User: The target is a Klebsiella helix-turn-helix transcriptional regulator, or possibly one domain of it: MNIKPSGELGKKLKSIRVSEGISQSVLSDLTGISISTIKKYESGIIEPGGVTLRRFTTHQSFKKYTLWLMSDETSEAAGQVAPRLNFDEGDTNEH

The starting binder is a nanobody, numbered sequentially along its chain: QVQLVESGGGPVEAGGSLRLSCAASGRGAKRLLKAWFRQAPGKEREFLSVLRWSDGRTSIADSVKGRFTMSRDPAKITVYLQMNGLKPEDTAVYYCAAVPGFDSGSYRRADYYDDWGQGTQVTVSS

In silico complex, binder last:
Amino acid sequence: MNIKPSGELGKKLKSIRVSEGISQSVLSDLTGISISTIKKYESGIIEPGGVTLRRFTTHQSFKKYTLWLMSDETSEAAGQVAPRLNFDEGDTNEH
Amino acid sequence: QVQLVESGGGPVEAGGSLRLSCAASGRGAKRLLKAWFRQAPGKEREFLSVLRWSDGRTSIADSVKGRFTMSRDPAKITVYLQMNGLKPEDTAVYYCAAVPGFDSGSYRRADYYDDWGQGTQVTVSS
Repeated sequence: MNIKPSGELGKKLKSIRVSEGISQSVLSDLTGISISTIKKYESGIIEPGGVTLRRFTTHQSFKKYTLWLMSDETSEAAGQVAPRLNFDEGDTNEH
Repeated sequence: QVQLVESGGGPVEAGGSLRLSCAASGRGAKRLLKAWFRQAPGKEREFLSVLRWSDGRTSIADSVKGRFTMSRDPAKITVYLQMNGLKPEDTAVYYCAAVPGFDSGSYRRADYYDDWGQGTQVTVSS
């Protein structure tokens, strides 16, 4: 009956890291989360808990993603954004 | 969780057009990436296009560029695939897929996407 965890938060955390152009090592330095744990979040092996999420939502570099991370919503008025990555990495068709 | 419902498939003559729709609902309806794939009999799922929900930016696979376009209606939380100049080779089941974020380059792989619709059949007769 229970559905396997999708790794939703892990994929969102990875999207933030990649959008900022930083490595897992740099993310570890910025957040205090071990590289091993970051790898587990990003692969979906474990889900991040509230303590981990707070390290992102209160961090000067990442708090702009808080609304999106928690709700998929954005707000220009509140300076709240989603990660922006260019689709033209690799072989893509752009408009 | 998110529900994805495709519609707009059916039979069409070669050279014709169809617009497919994929309505999203439930928690996660506004997931960051939405994509169209298709699967012809005996083949693997083929990436066609992707849309980033936060800003509507799209990318289209080379194989269908110039014939297919992807768009959205934010109010209905719906993405579309406009298919023009249809050929018998376009006959396939067309699927809508979604994922909450993305890894560089992974959005073209079917196994990256977490949520899938049931698909809609497109059959192009000569």

Where does it sit?

Expert: It meets the target's helical residues E8, K11, K12, K14, S15 and W68, and loop residues including E73, L85 and F87. All structures and outcomes here come from prediction, so real binding may differ. Each candidate is compared with the reference, the best design so far.

User: What does T58V/S59E do? In the binder's CDR2, T58 grazes target F87 and E94, while S59 rests against F87.

Expert: The calculation strongly disfavors it and finds no reliable pose. Glutamate may fit poorly beside an aromatic ring, but either substitution could be responsible.

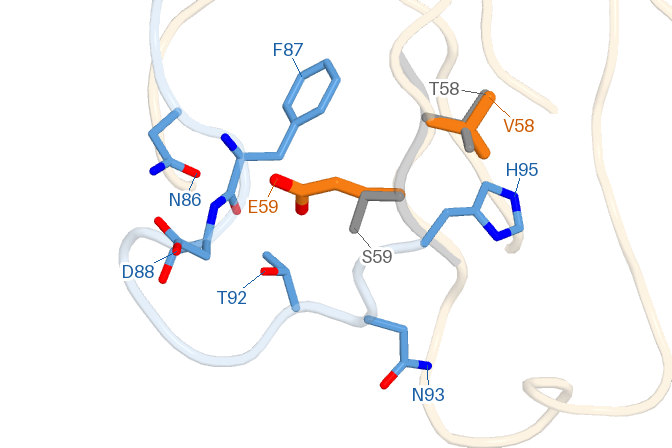
T58V/S59E overlaid on the earlier pose near target N86, F87 and D88, with old side chains gray, new ones orange and target residues blue. In every panel, a dashed line is a polar contact in that particular model; the text counts only contacts that most of the models share.

User: And R52L/F102L? R52 in CDR2 touches target F87 and hydrogen-bonds to the L85 backbone. F102 in CDR3 lies against target L85, its backbone bonding to S15.

Expert: This candidate is favored and becomes the reference. L52 keeps the F87 contact, while L102 keeps its predecessor's contacts and adds F87. Binder R57 leaves F87 and takes over the bond to L85. Leucines plausibly suit this hydrophobic patch, though their contributions cannot be separated.

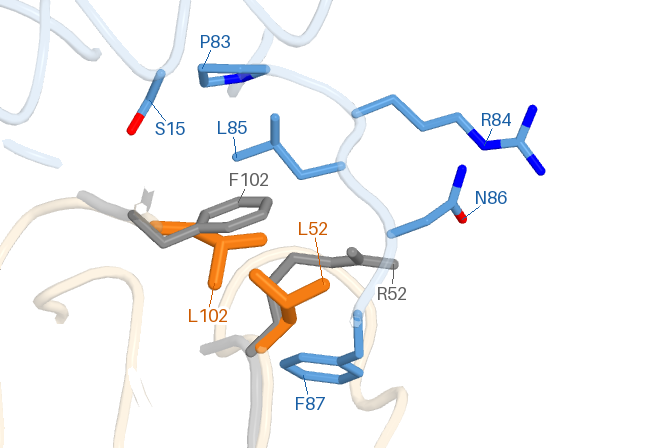
R52L/F102L with target S15, L85 and F87.

User: What about V50F/V99Y? V50 in CDR2 contacts target F87, and V99 in CDR3 contacts target K11.

Expert: It is heavily disfavored, with no dependable pose. One or both rings may be too large for spaces that hold valine.

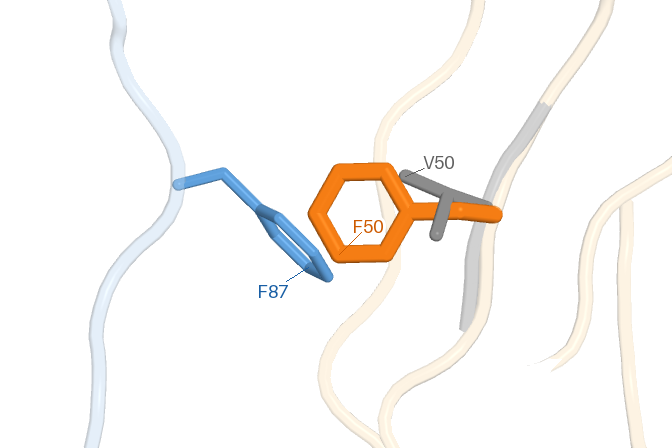
V50F overlaid on the earlier pose beside target F87.

User: L51 in CDR2 only brushes target F87. How does L51H fare?

Expert: The calculation strongly disfavors it and cannot place the binder with confidence. So faint a contact explains little; the leucine may instead support the nanobody's fold.

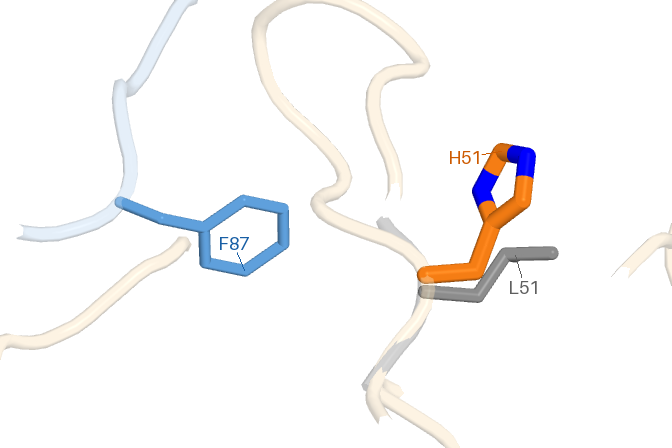
L51H overlaid on the earlier pose near target F87.

User: Take R27K/V99P. R27 in CDR1 has no lasting target contact, and V99 leans on target K11.

Expert: This pair is sharply disfavored, leaving the pose uncertain. Proline could distort the start of CDR3, although R27K is not tested separately.

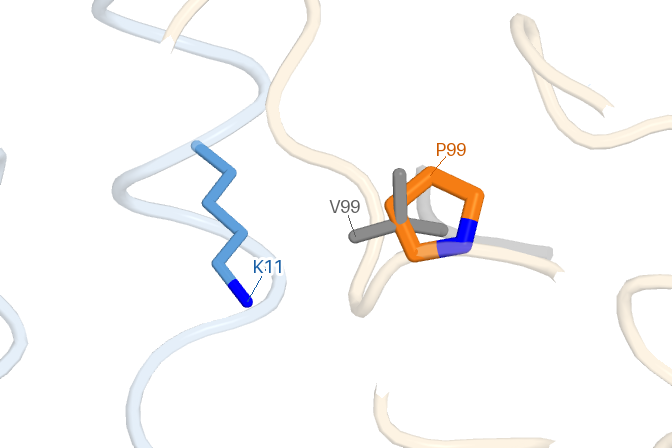
V99P overlaid on the earlier pose beside target K11.

User: Binder L52 and S59 both touch target F87. What happens with L52F/S59A?

Expert: It is disfavored by a wide margin, and no convincing pose emerges. Added bulk at 52 or the missing hydroxyl at 59 might upset the fit around F87.

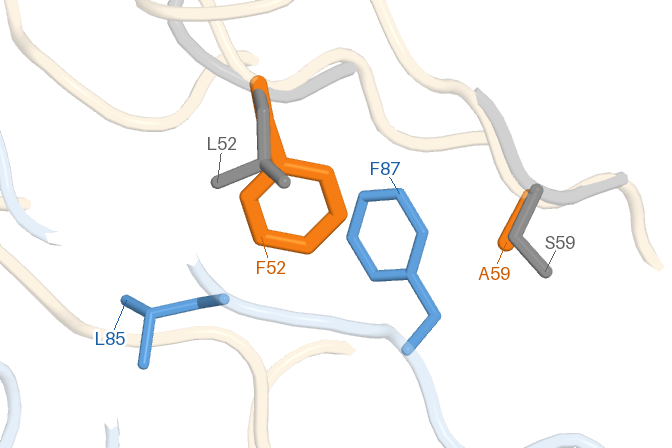
L52F/S59A overlaid on the earlier pose with target L85 and F87.

User: And S104R/Y107L in CDR3? S104 grazes target D88, while Y107 lies against F87 and hydrogen-bonds to the D88 backbone.

Expert: The calculation strongly disfavors it. The binder shifts, R104 only skims target L85 and N86, and L107 retains F87 without the hydrogen bond. Losing the tyrosine may matter, as may adding the long arginine.

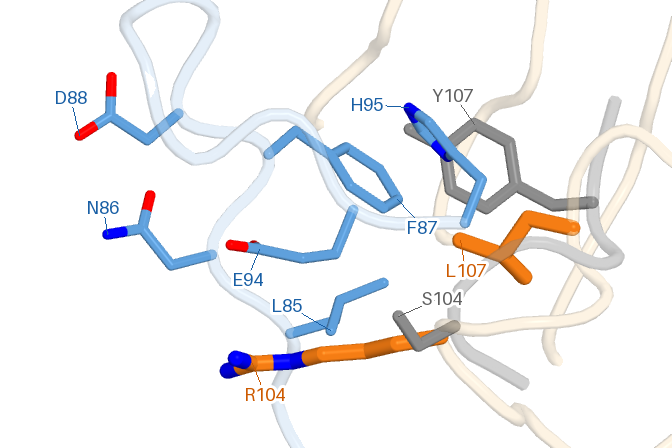
S104R/Y107L with target L85, N86, F87 and D88.

User: What does S59D do alone, where the serine meets target F87?

Expert: It is heavily disfavored and yields no reliable pose. This substitution isolates the position: as glutamate hinted, an acid seems unwelcome against F87, perhaps also because target D88 is nearby.

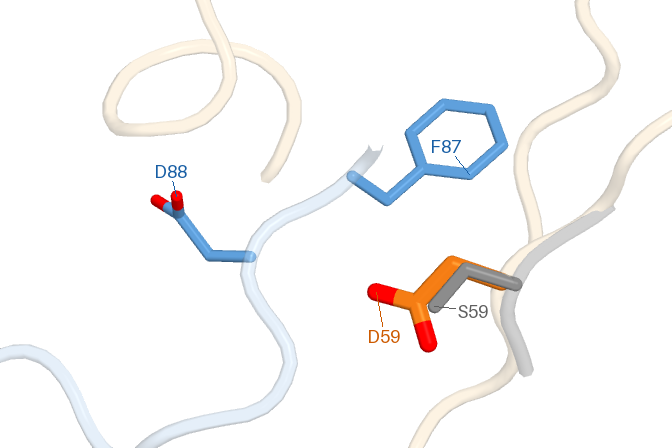
S59D overlaid on the earlier pose near target F87 and D88.

User: Consider L33S/Y107T. L33 in CDR1 now just brushes target F87, and Y107 contacts F87 and the D88 backbone.

Expert: This candidate is strongly disfavored, with no confident placement. Two smaller, polar side chains probably leave F87 poorly covered.

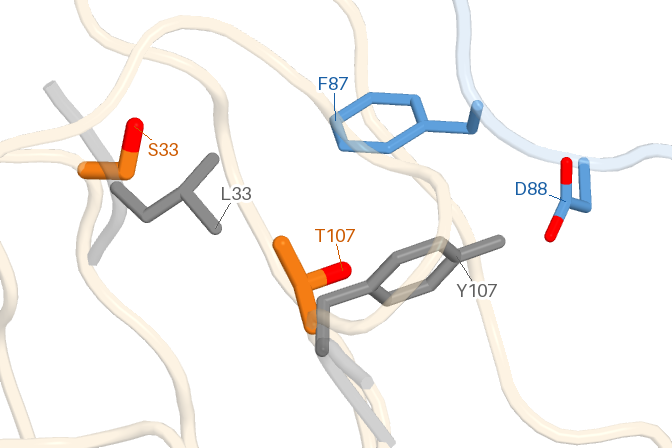
L33S/Y107T overlaid on the earlier pose with target F87 and D88.

User: How about Y107G/D111N? It replaces that same tyrosine, plus a CDR3 aspartate with no steady target contact.

Expert: The calculation disfavors it, though less severely. Neither new residue holds the target. Binder L52 gains target L85, but R57 loses a bond to target N86, and Y112 leaves target K11. The missing ring is a likely cost, yet the contacts do not explain why this pair fares better than the earlier tyrosine replacements.

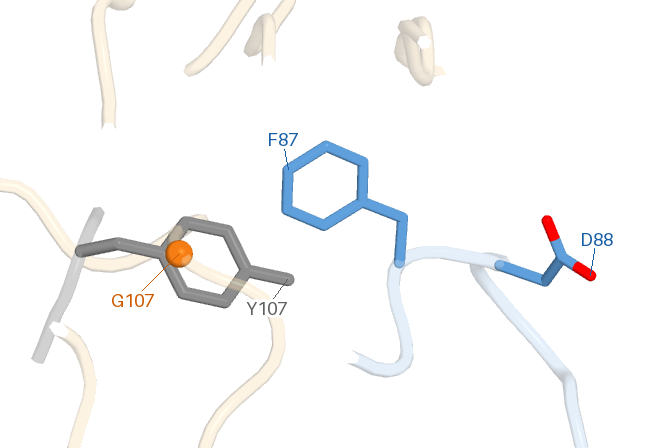
Y107G with target F87 and D88.

User: D103 in CDR3 lies against target K14 and forms a salt bridge with it. What does D103P do?

Expert: It is disfavored. P103 makes no lasting contact and the pose shifts; again L52 gains L85 while the R57 bond to N86 and the Y112 contact with K11 disappear. Proline's rigid backbone may not suit this loop.

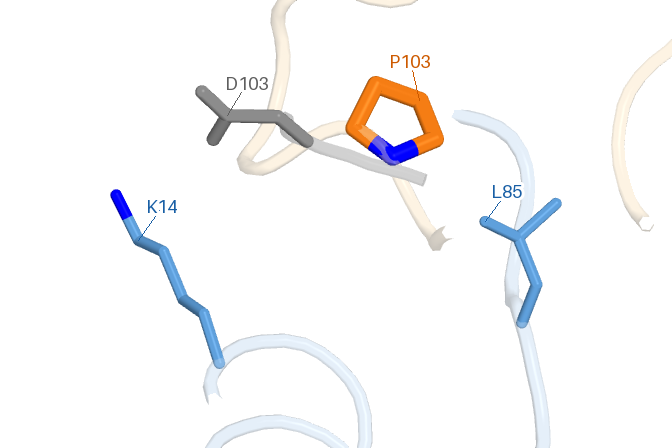
D103P with target K14 and L85.

User: And L102Y/D114H in CDR3? L102 touches target S15, L85 and F87, while D114 forms a salt bridge with target K11.

Expert: The pair is disfavored by the calculation. Y102 keeps those contacts and adds a bond to the target N86 backbone. H114 touches target E8 and K11 and hydrogen-bonds to the lysine. These gains may not repay the lost charge pairing, or tyrosine may be too bulky.

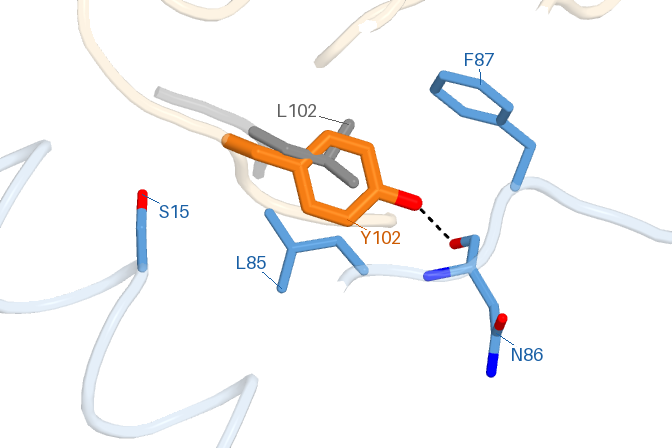
L102Y with target S15, L85, N86 and F87.

User: What about S104T/Y112F? S104 grazes target D88. Y112 in CDR3 rests on target K11 and bonds to it through its own backbone.

Expert: The calculation favors it, making it the reference. T104 lightly touches target V18 and L85, while F112 only brushes K11. Binder L32 gains target P83 and Y107 gains L85, though V99 loses K11. Better hydrophobic packing may be the reason, but neither substitution can be credited alone.

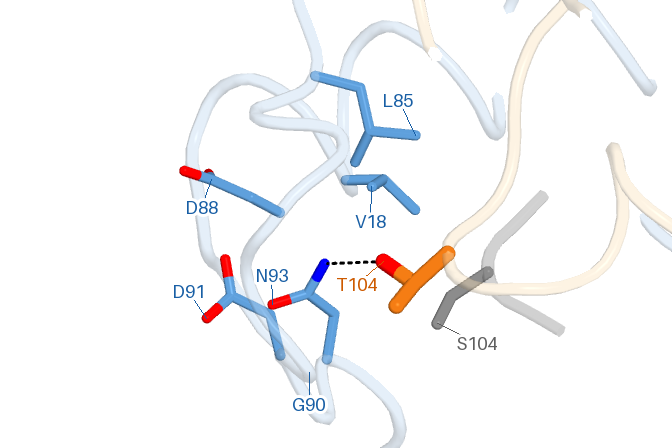
S104T with target V18, L85 and D88.

User: How does L33Y/L52I fare? L33 skims target F87, and L52 now contacts target R84 and F87.

Expert: It is disfavored. Y33 reaches target L85, I52 keeps only F87, and the binder moves. V99 regains K11, but L32 loses P83, and L102 loses P83 and R84. The larger ring or isoleucine's different branching may unseat this target loop.

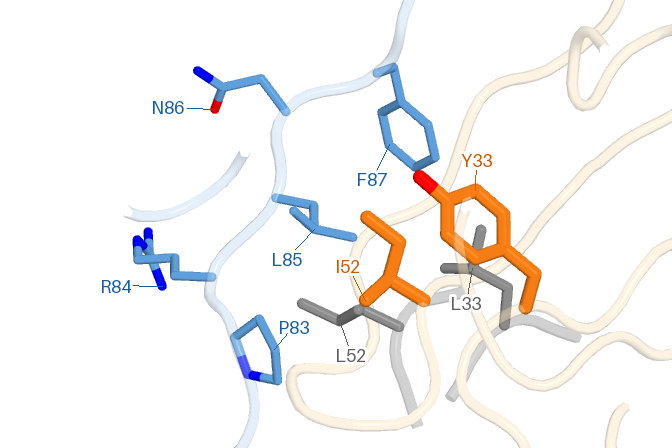
L33Y/L52I with target P83, R84, L85 and F87.

User: And D103G, at the aspartate paired with target K14?

Expert: This substitution is favored and joins the reference. G103 bonds to K14 through its backbone, and binder L102 gains a backbone-to-backbone bond with target K11. L33 settles against F87 and V99 against K11, while binder P100 loses target K12, and L32 and L102 lose P83. Glycine and proline both remove the salt bridge, so backbone freedom probably explains their opposite outcomes.

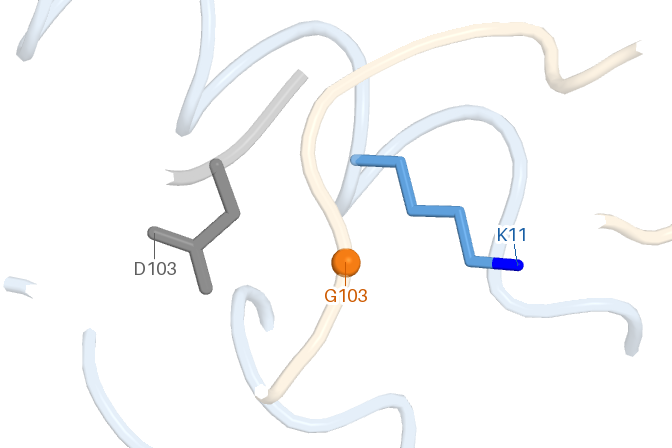
D103G near target K11, with the earlier binder overlaid on the new pose.

User: What does V99R/Y107N do? V99 touches target K11, and Y107 touches target F87.

Expert: The calculation strongly disfavors it, finding no trustworthy pose. Arginine could repel K11, and asparagine offers F87 little hydrophobic surface.

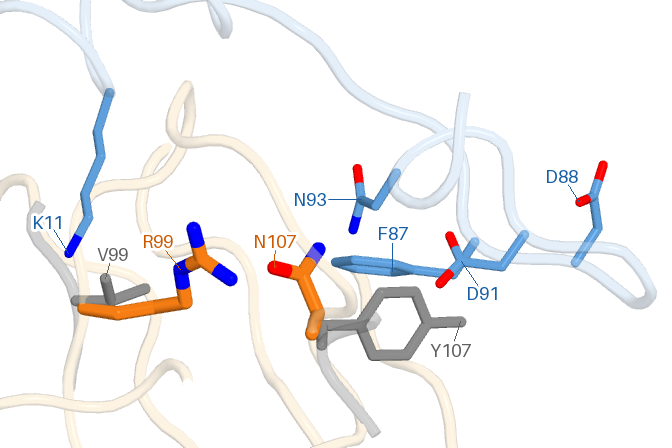
V99R/Y107N overlaid on the earlier pose with target K11, F87 and D88.

User: Which design is best overall?

Expert: The one carrying R52L/F102L/D103G/S104T/Y112F, which the calculation strongly favors over the start and models with a confident interface: QVQLVESGGGPVEAGGSLRLSCAASGRGAKRLLKAWFRQAPGKEREFLSVLLWSDGRTSIADSVKGRFTMSRDPAKITVYLQMNGLKPEDTAVYYCAAVPGLGTGSYRRADFYDDWGQGTQVTVSS

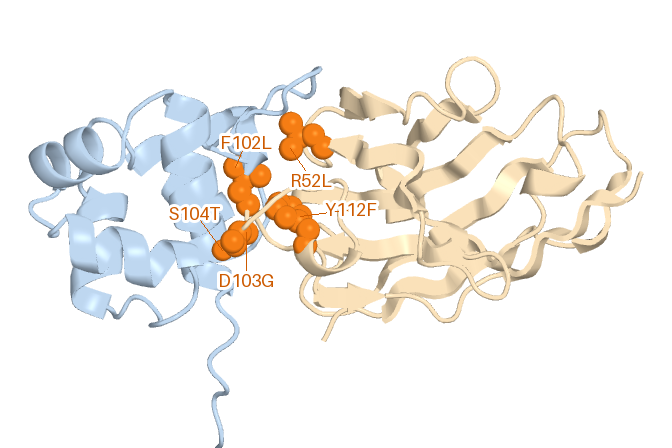
The final complex, with the target pale blue, the binder pale orange and the substituted side chains as orange spheres.

User: What does this target want from a binder?

Expert: The predictions favor a close fit around target F87 and L85, supplied by binder L33, V50, L52, L102 and Y107, with a small, neutral serine at 59. Along the target's K11 to V18 stretch, they favor binder V99, P100 and L102 for packing, and a flexible glycine at 103 that permits backbone hydrogen bonds.

Charge pairs complete the modelled interface: binder D114 with target K11, K30 with target E73, and R31 with target E8 and D72. The last two binder residues, like L32 against target W68, are never varied.

The clearest things to avoid are an acid at 59, histidine at 51 and proline at 103. Candidates that put rings at 33, 50 or 52, or replace V99 or Y107, are also disfavored, though each carries a second substitution that could share the blame.